# Fitting an antibody to a defensin

Let's begin with a leucine. It sits on a loop of our target, a eukaryotic defensin, right next to a glutamate, in a site that mixes greasy side chains with charged and polar ones. Facing it is an antibody Fv, made of a heavy and a light variable domain. Every structure and binding effect I describe is a prediction, and nothing has been measured.

Here is the target: MQYSIVSRNLIFIIFTFFVSVHMTQAAYNVSFLIGECYGNFHSYVTDCNGSVLFDEGFRDCSRGNYLFQWYDAPSLYCVHAYPQIEPKTNRYIQYTNVNACLEIEGSELSYTITDLPDQIGHCWEP

And here is the starting antibody: VH: EVKLVESGGGLVKPGGSLKLSCAASGFNFDDYLMSWVRQTPEKRLEWVVSIKHDLPLPYLDSVKGRFTVSRDNARNILYLQMTSLRSEDTAMYFCARYKIEEQPDDEKQMVWGAGTSVTVSS VL: DVLMTQTPLSLPVSLGDQASISCRSSQTLQTRSGENFLDWFLQKPGQSPKLLIYKASNRASGVPDRFSGSGSGTDFTLKISRVEAEDLGVYYCFQDKKEIPTFGGGTKLEIK

In silico complex, binder last:
């Protein structure tokens, strides 16, 4: 019983430390710009394995400059978007050990998301 | 086999009304955005409206307020209620299953019916 | 709405000729990544429109390699290297990226 309790606490401490170290050491920034865009889009971030890390929800992309900005992305992540009318057209971009600057353009009928690595300065200014 | 069969067209006087129907079969109707597209006698193609579930996308400006799209997902029928018809509404009206993505997969390609003719004249 | 202007409106050709059809949009169809969201459709006599070219230059499944698309921004061209009888019909450029979908006015390809 004592050994089992110590083992569980050690595993919990190691897991908590690993998660904490992982989050503090691999914090990347995501800026998802709105280009010329029309309609309601759901945007979110996953671990590229189906687990949602951040979820902005639906936004009218005809207004504002960003779908979202988020500052806690891990070393591997996928940035997703899909239109309200057709979730099956979900698109994503995978990122590894980098900040993300990307943009949505188009309509709920036909849209694209585009990586903009050469425009990082523009992505972080309102 | 995907089938889209339009009906309800005909000859009508200006100011009149018609309700078009499109019977769909061979696919899971609820899963697709459905559209009305018309072709004028001059062979111009005009996108009229699209709808998924009960959420229509914006209408062609010239038909706003006069046309209403709806669908009965239990019976796999797409409708277009047309009112205050004008001579410029004369066209072949196509029912279309909208594409999902720009890819060569046949399921993701636009599928059109044969159309139903609407003639608006005195 | 995006205005799509096609030229010519009618294009009479002999079999085996090269054909060239132009489409000009009132707004750019090019994204910042350089992709061009313009499609080409062919409507053969008595048929519904069929996709030929997507994203300006990519042939749809089953489309012969004598069809090629080019252009960027606001100016696009469809070429047929050797016209065959099965190529008769009306060609439309199309966009669904900006506002509602819009078509060009059409180009009728017909044999002299």
């Amino acid at each position: 019983m004592q050994y089992s309790i110590v083992s569980r606490n050690l595993i919990f401490i190691i897991f908590t430390f690993f998660v904490s170290v992982h989050m503090t050491q691999a914090a990347y920034n995501v800026s998802f710009l709105i280009g010329e865009c029309y309609g309601n889009f759901h945007s979110y971030v996953t671990d590229c394995n189906g687990s949602v890390l951040f979820d902005e929800g639906f936004r009218d992309c005809s207004r504002g400059n960003y779908l979202f900005q988020w500052y806690d992305a891990p070393s591997l992540y996928c940035v997703h978007a899909y239109p309200q009318i057709e979730p099956k057209t979900n698109r994503y971009i995978q990122y590894t050990n980098v900040n993300a600057c990307l943009e949505i353009e188009g309509s709920e009928l036909s849209y694209t998301i585009t990586d903009l690595p050469d425009q990082i300065g523009h992505c972080w200014e309102p | 086999e995907v089938k889209l069969v339009e009906s309800g067209g005909g000859l009508v006087k200006p100011g009149g009304s018609l309700k078009l129907s499109c019977a769909a079969s061979g696919f899971n109707f609820d899963d697709y955005l459905m559209s009305w597209v018309r072709q004028t006698p001059e062979k111009r193609l005009e996108w009229v409206v699209s709808i998924k579930h009960d959420l229509p996308l914006p209408y062609l400006d010239s038909v706003k307020g006069r046309f209403t799209v709806s669908r009965d997902n239990a019976r796999n029928i797409l409708y277009l209620q047309m009112t205050s018809l004008r001579s410029e509404d004369t066209a072949m009206y196509f029912c279309a299953r909208y594409k999902i993505e720009e890819q060569p997969d046949d399921e993701k390609q636009m599928v059109w019916g044969a159309g139903t003719s609407v003639t608006v004249s005195s | 709405d995006v205005l799509m202007t096609q030229t010519p409106l009618s294009l009479p050709v002999s079999l085996g000729d090269q054909a060239s059809i132009s489409c000009r949009s009132s707004q750019t169809l090019q994204t910042r990544s350089g992709e061009n969201f313009l499609d080409w459709f062919l409507q053969k006599p008595g048929q519904s429109p069929k996709l030929l070219i997507y994203k300006a230059s990519n042939r749809a499944s089953g489309v012969p390699d004598r069809f090629s698309g080019s252009g960027s921004g606001t100016d696009f061209t469809l070429k047929i290297s050797r016209v065959e009888a099965e190529d008769l019909g009306v060609y439309y450029c199309f966009q669904d990226k900006k506002e509602i979908p819009t078509f060009g006015g059409g180009t009728k390809l017909e044999i002299k």

Numbering runs sequentially along each chain. I call antibody residues heavy or light, and all others belong to the target.

Our leucine is L109. At the start, heavy L33, heavy L57, heavy Y98 and light P101 gather against it, and the two heavy leucines also reach I85. Salt bridges tie the heavy chain to E86, K88 and R91, and the light chain to E36 and E103. In each round, a script mutates the best design so far, and we compare the two.

## Round 1: light R32E

For binding to the target, light R32E is predicted to be very harmful. This arginine in CDR-L1 forms a salt bridge with E103, packs against E103 and L116, and hydrogen bonds to Q119 and, through its backbone, to E105. The glutamate variant has no reliable pose to inspect, but we can infer the trouble: it gives up a long, positive side chain and brings a negative charge to an acidic patch.

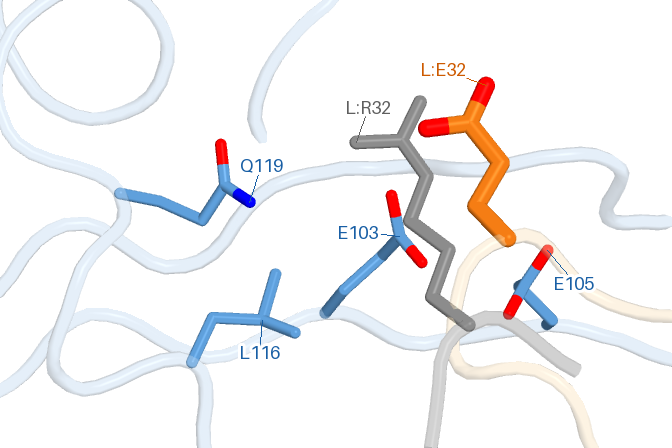
Light R32E near the target's E103, E105, L116 and Q119, with the old side chain in gray, the new one in orange and target residues in blue. Only one of the repeated predictions is pictured each time, with dashes for its possible hydrogen bonds; a bond that most other predictions lack is treated as absent in the text.

## Round 2: heavy L55V and light R32Y

Once heavy L55V and light R32Y are introduced, the antibody becomes a much weaker binder in the prediction. Heavy L55, in CDR-H2, only grazes Q84 and I85, and valine shortens its reach. Tyrosine at light 32 offers bulk but no charge to pair with E103. Losing that salt bridge would fit both replacements of the arginine, though with two mutations and no dependable pose, we cannot divide the blame.

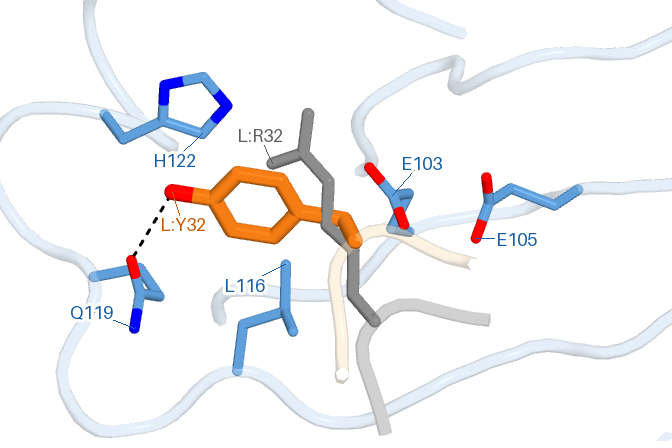
Light R32Y with the target's E103, E105, L116, Q119 and H122.

## Round 3: light P101E

Engineered into the best design so far, still the starting antibody, light P101E is expected to loosen binding greatly. The proline, in CDR-L3, rests against L109. The variant cannot be placed with confidence, but a charged carboxylate is a poor partner for leucine, and removing the proline ring may also relax the loop.

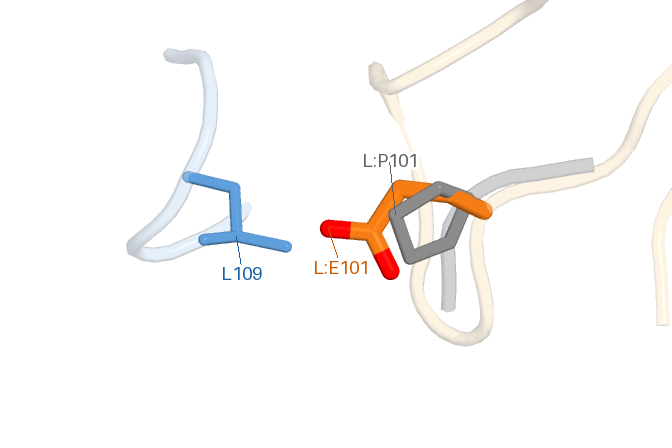
Light P101E, laid onto the earlier design's pose, beside the target's L109.

## Round 4: heavy L55K

Heavy L55K is computed to be harmful for binding. The leucine makes only glancing contact with Q84 and I85, and the lysine variant's pose is uncertain, so contacts explain little here. Perhaps a charge sits badly beside I85, or the leucine helps shape CDR-H2.

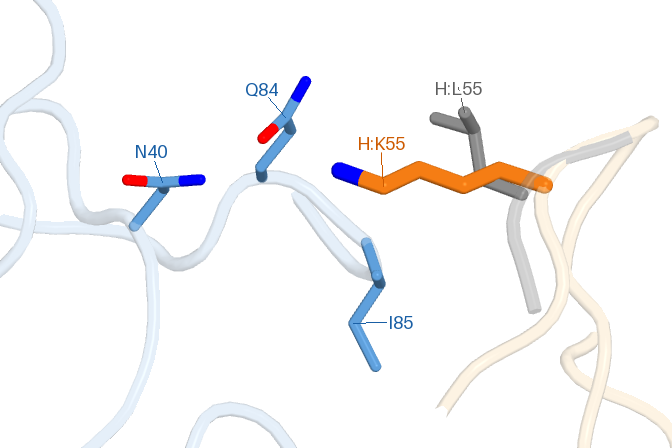
Heavy L55K with the target's N40, Q84 and I85.

## Round 5: heavy L33M

With heavy L33M in place, the antibody becomes a far weaker predicted binder. This CDR-H1 leucine touches both I85 and L109. Methionine is hydrophobic too, but longer, unbranched and more flexible. No trustworthy pose emerges, so I can only suggest that shape matters here as well as greasiness.

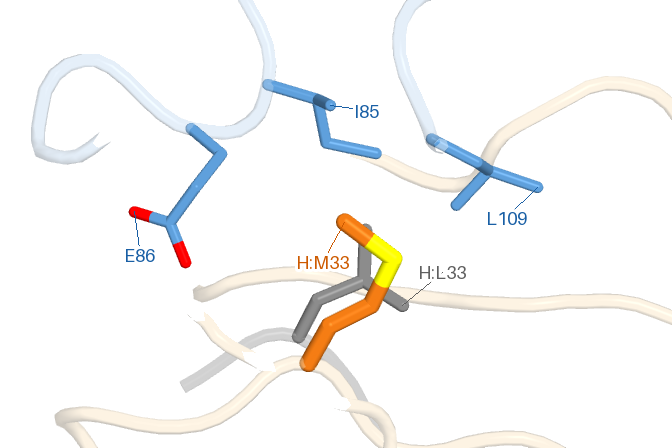
Heavy L33M with the target's I85, E86 and L109.

## Round 6: heavy Y98S

Built into the best design so far, heavy Y98S sharply loosens modelled binding. The tyrosine, at the start of CDR-H3, lies against L109. Serine keeps a hydroxyl but discards the ring, presumably leaving a gap beside the leucine, although the variant's pose is too uncertain to show one.

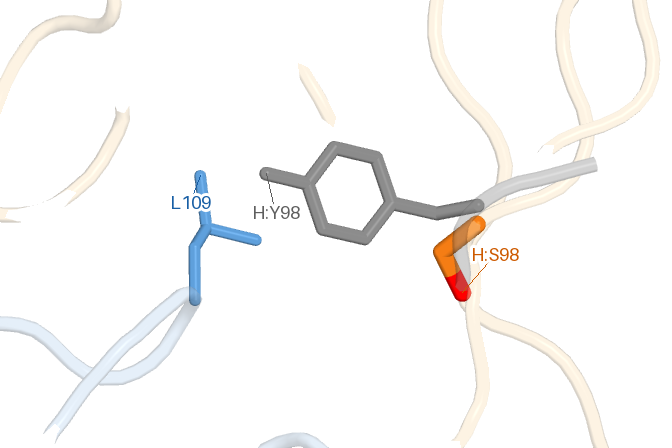
Heavy Y98S beside the target's L109.

## Round 7: heavy Y98F

For predicted binding, heavy Y98F is essentially inconsequential. Phenylalanine packs against L109 just as tyrosine does. Put that beside the serine result, and the ring appears to do the work while the hydroxyl is dispensable. With no clear gain, we keep the tyrosine.

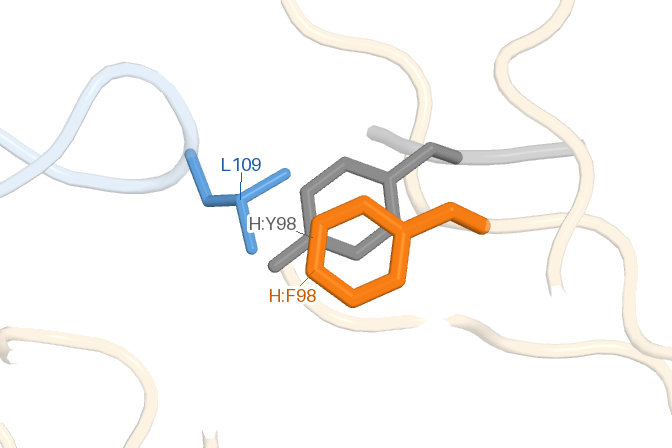
Heavy Y98F beside the target's L109.

## Round 8: light P101W

Once light P101W is introduced, we expect a much weaker binder. Tryptophan offers L109 plenty of hydrophobic surface in place of the proline, yet the complex no longer settles into a credible pose. Since both a charged and an aromatic replacement fare badly, this spot probably depends on proline's compact size or its hold on the backbone.

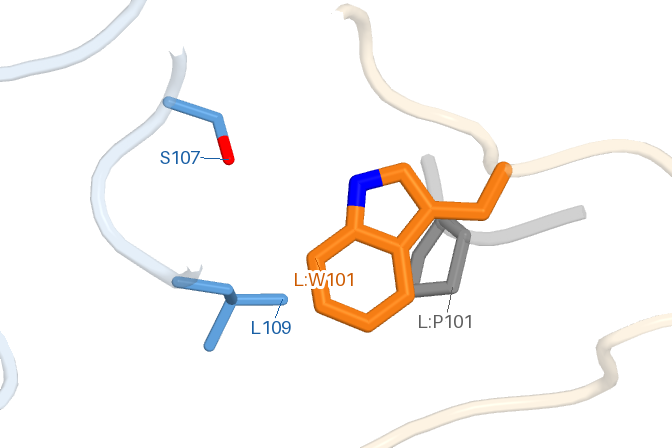
Light P101W with the target's S107 and L109.

## Round 9: heavy I100N

Engineered into the still unchanged antibody, heavy I100N is predicted to loosen binding severely. This CDR-H3 isoleucine just brushes E86, K88 and T89, and we get no reliable placement for asparagine. Such faint contacts hardly explain so large a loss. A hydrophobic side chain may be needed to support the loop against the target.

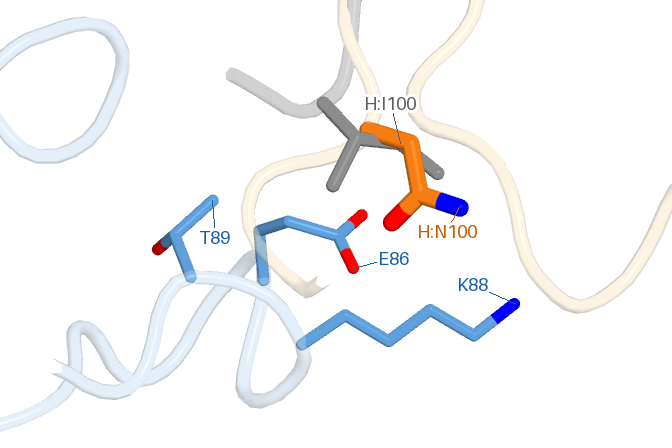
Heavy I100N, laid onto the earlier design's pose, near the target's E86, K88 and T89.

## Round 10: heavy E101Q

For binding to the target, heavy E101Q is predicted to be highly beneficial. The glutamate, also in CDR-H3, has no steady contact with the target, and the glutamine only skims T89, R91 and S110. The larger change is next door, where heavy I100 now packs against E86, T89 and L109. Meanwhile heavy D31 loses its salt bridge with K88, and heavy L33 lets go of L109.

My inference is that removing an unpaired charge lets the loop settle closer. We carry heavy E101Q forward.

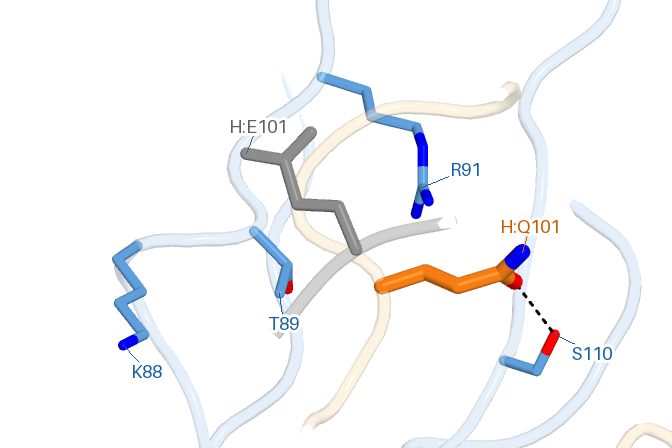
Heavy E101Q with the target's K88, T89, R91 and S110.

## Round 11: heavy L57G and light K98R

Add heavy L57G and light K98R, and the antibody becomes a far weaker binder in the model. Heavy L57, in CDR-H2, covers I85 and L109, and glycine removes that side chain altogether. Light K98, in CDR-L3, packs against E36 and Y38 and forms a salt bridge with E36; arginine keeps the charge but is bulkier. The lost leucine is a natural suspect, but the pose is unresolved and neither mutation is tested alone.

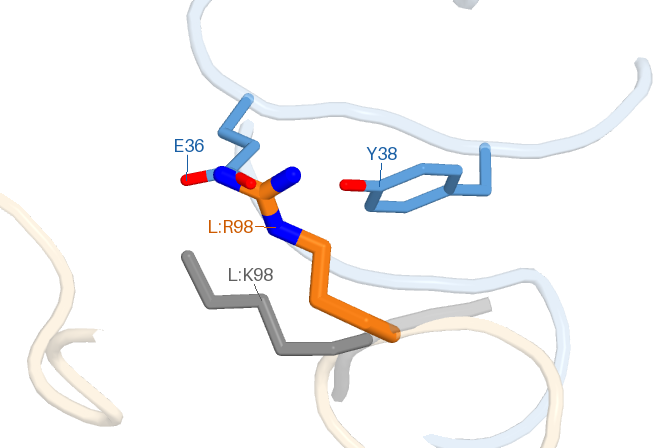
Light K98R, laid onto the earlier design's pose, with the target's E36 and Y38.

## Round 12: heavy Q103E and light K98H

Engineered into the best design so far, heavy Q103E and light K98H tighten predicted binding. Heavy 103, in CDR-H3, barely reaches R91 before or after, though its new negative charge may suit that arginine. At light 98, histidine trades the salt bridge with E36 for a hydrogen bond and still packs against E36 and Y38. Over in CDR-L1, light E35 gains a hydrogen bond to T112, and light F37 comes to rest on Y111.

The light chain may be seating better, but we cannot credit either mutation separately. Both go forward.

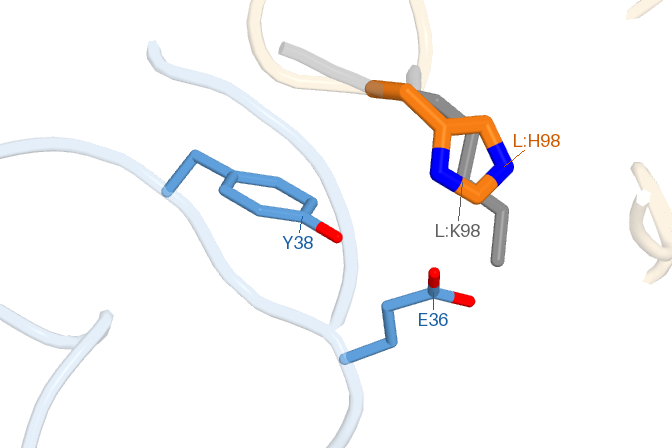
Light K98H with the target's E36 and Y38.

## Round 13: heavy I100L

Heavy I100L is computed to be beneficial for binding. Leucine packs against the same partners as isoleucine, namely E86, T89 and L109, while heavy E102 gains a backbone hydrogen bond to R91. Moving the branch away from the backbone may let CDR-H3 lie more comfortably and keep the hydrophobic character that asparagine lacks. We keep this mutation too.

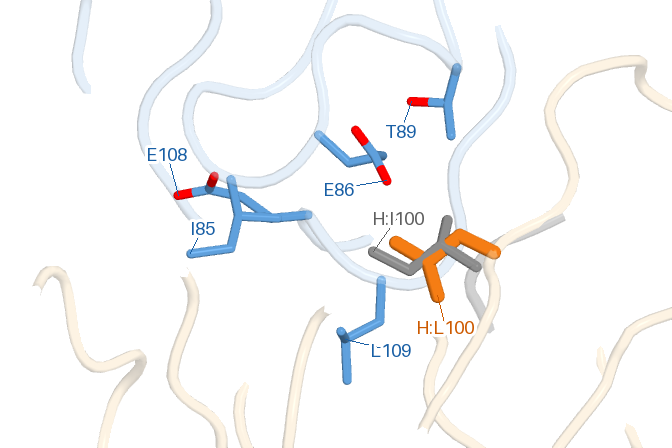
Heavy I100L with the target's I85, E86, T89, E108 and L109.

## Round 14: heavy L57Y

Once heavy L57Y is introduced, the antibody becomes a much weaker predicted binder. By now the leucine touches I85, E108 and L109, and tyrosine retains only L109. CDR-H3 suffers as well: heavy Q101 loses its backbone hydrogen bond to R91, heavy E102 its packing on K88, and heavy P104 its packing on R91.

Salt bridges appear from heavy D31 to K88 and from light K97 to E36, and light H98 hydrogen bonds to Y38, but these do not compensate. The larger ring probably shifts the whole fit, so the leucine stays.

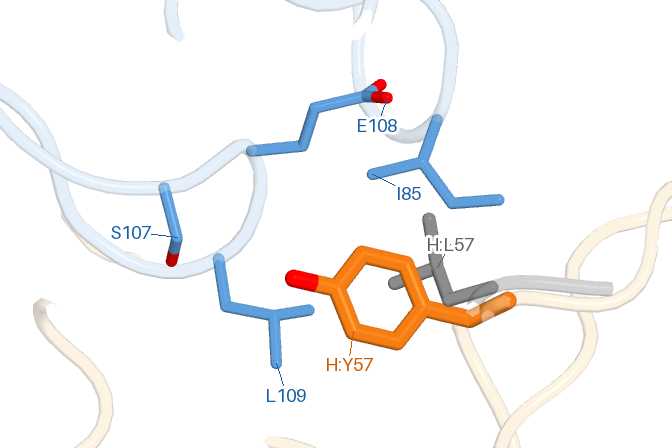
Heavy L57Y with the target's I85, S107, E108 and L109.

## What this target wants

The best design overall comes from round 13 and carries heavy I100L, E101Q and Q103E with light K98H. Its interface is modelled with confidence, and it is predicted to bind far better than the start.

Here is its sequence: VH: EVKLVESGGGLVKPGGSLKLSCAASGFNFDDYLMSWVRQTPEKRLEWVVSIKHDLPLPYLDSVKGRFTVSRDNARNILYLQMTSLRSEDTAMYFCARYKLQEEPDDEKQMVWGAGTSVTVSS VL: DVLMTQTPLSLPVSLGDQASISCRSSQTLQTRSGENFLDWFLQKPGQSPKLLIYKASNRASGVPDRFSGSGSGTDFTLKISRVEAEDLGVYYCFQDKHEIPTFGGGTKLEIK

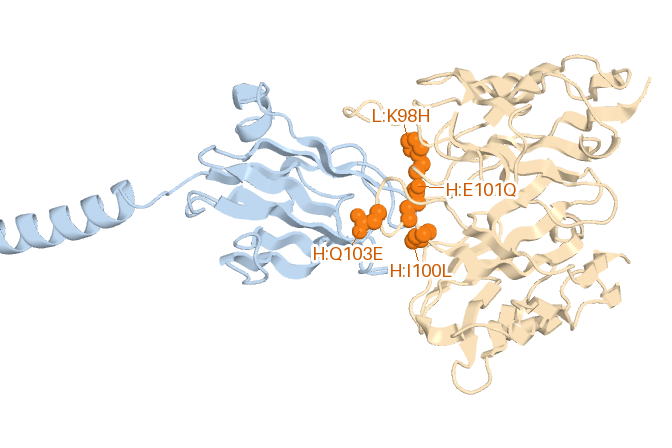
The final complex, with the target in pale blue, the antibody in pale orange and the side chains that differ from the start as orange spheres.

So we return to L109. Around it and I85, the predictions favor hydrophobic side chains of a particular shape: leucines at heavy 33, 55, 57 and 100, and an aromatic ring, tyrosine or phenylalanine, at heavy 98. They also favor keeping proline at light 101, even though its contact with L109 no longer stands out in the final model.

Among the polar positions, they favor arginine at light 32, facing E103, and neutral glutamine at heavy 101, where the CDR-H3 backbone meets R91. Histidine at light 98, against E36 and Y38, and glutamate at heavy 103 are supported only as a pair. The final model also relies on heavy K52 pairing with E86 and on light D96 and light K97 hydrogen bonding to S107, though no round tests them.

The predictions argue against a negative charge facing E103, polar or charged replacements in the hydrophobic patch, and larger rings at heavy 57 or light 101. Nor do they reward salt bridges for their own sake: on this defensin, a close fit around the leucine appears to matter more.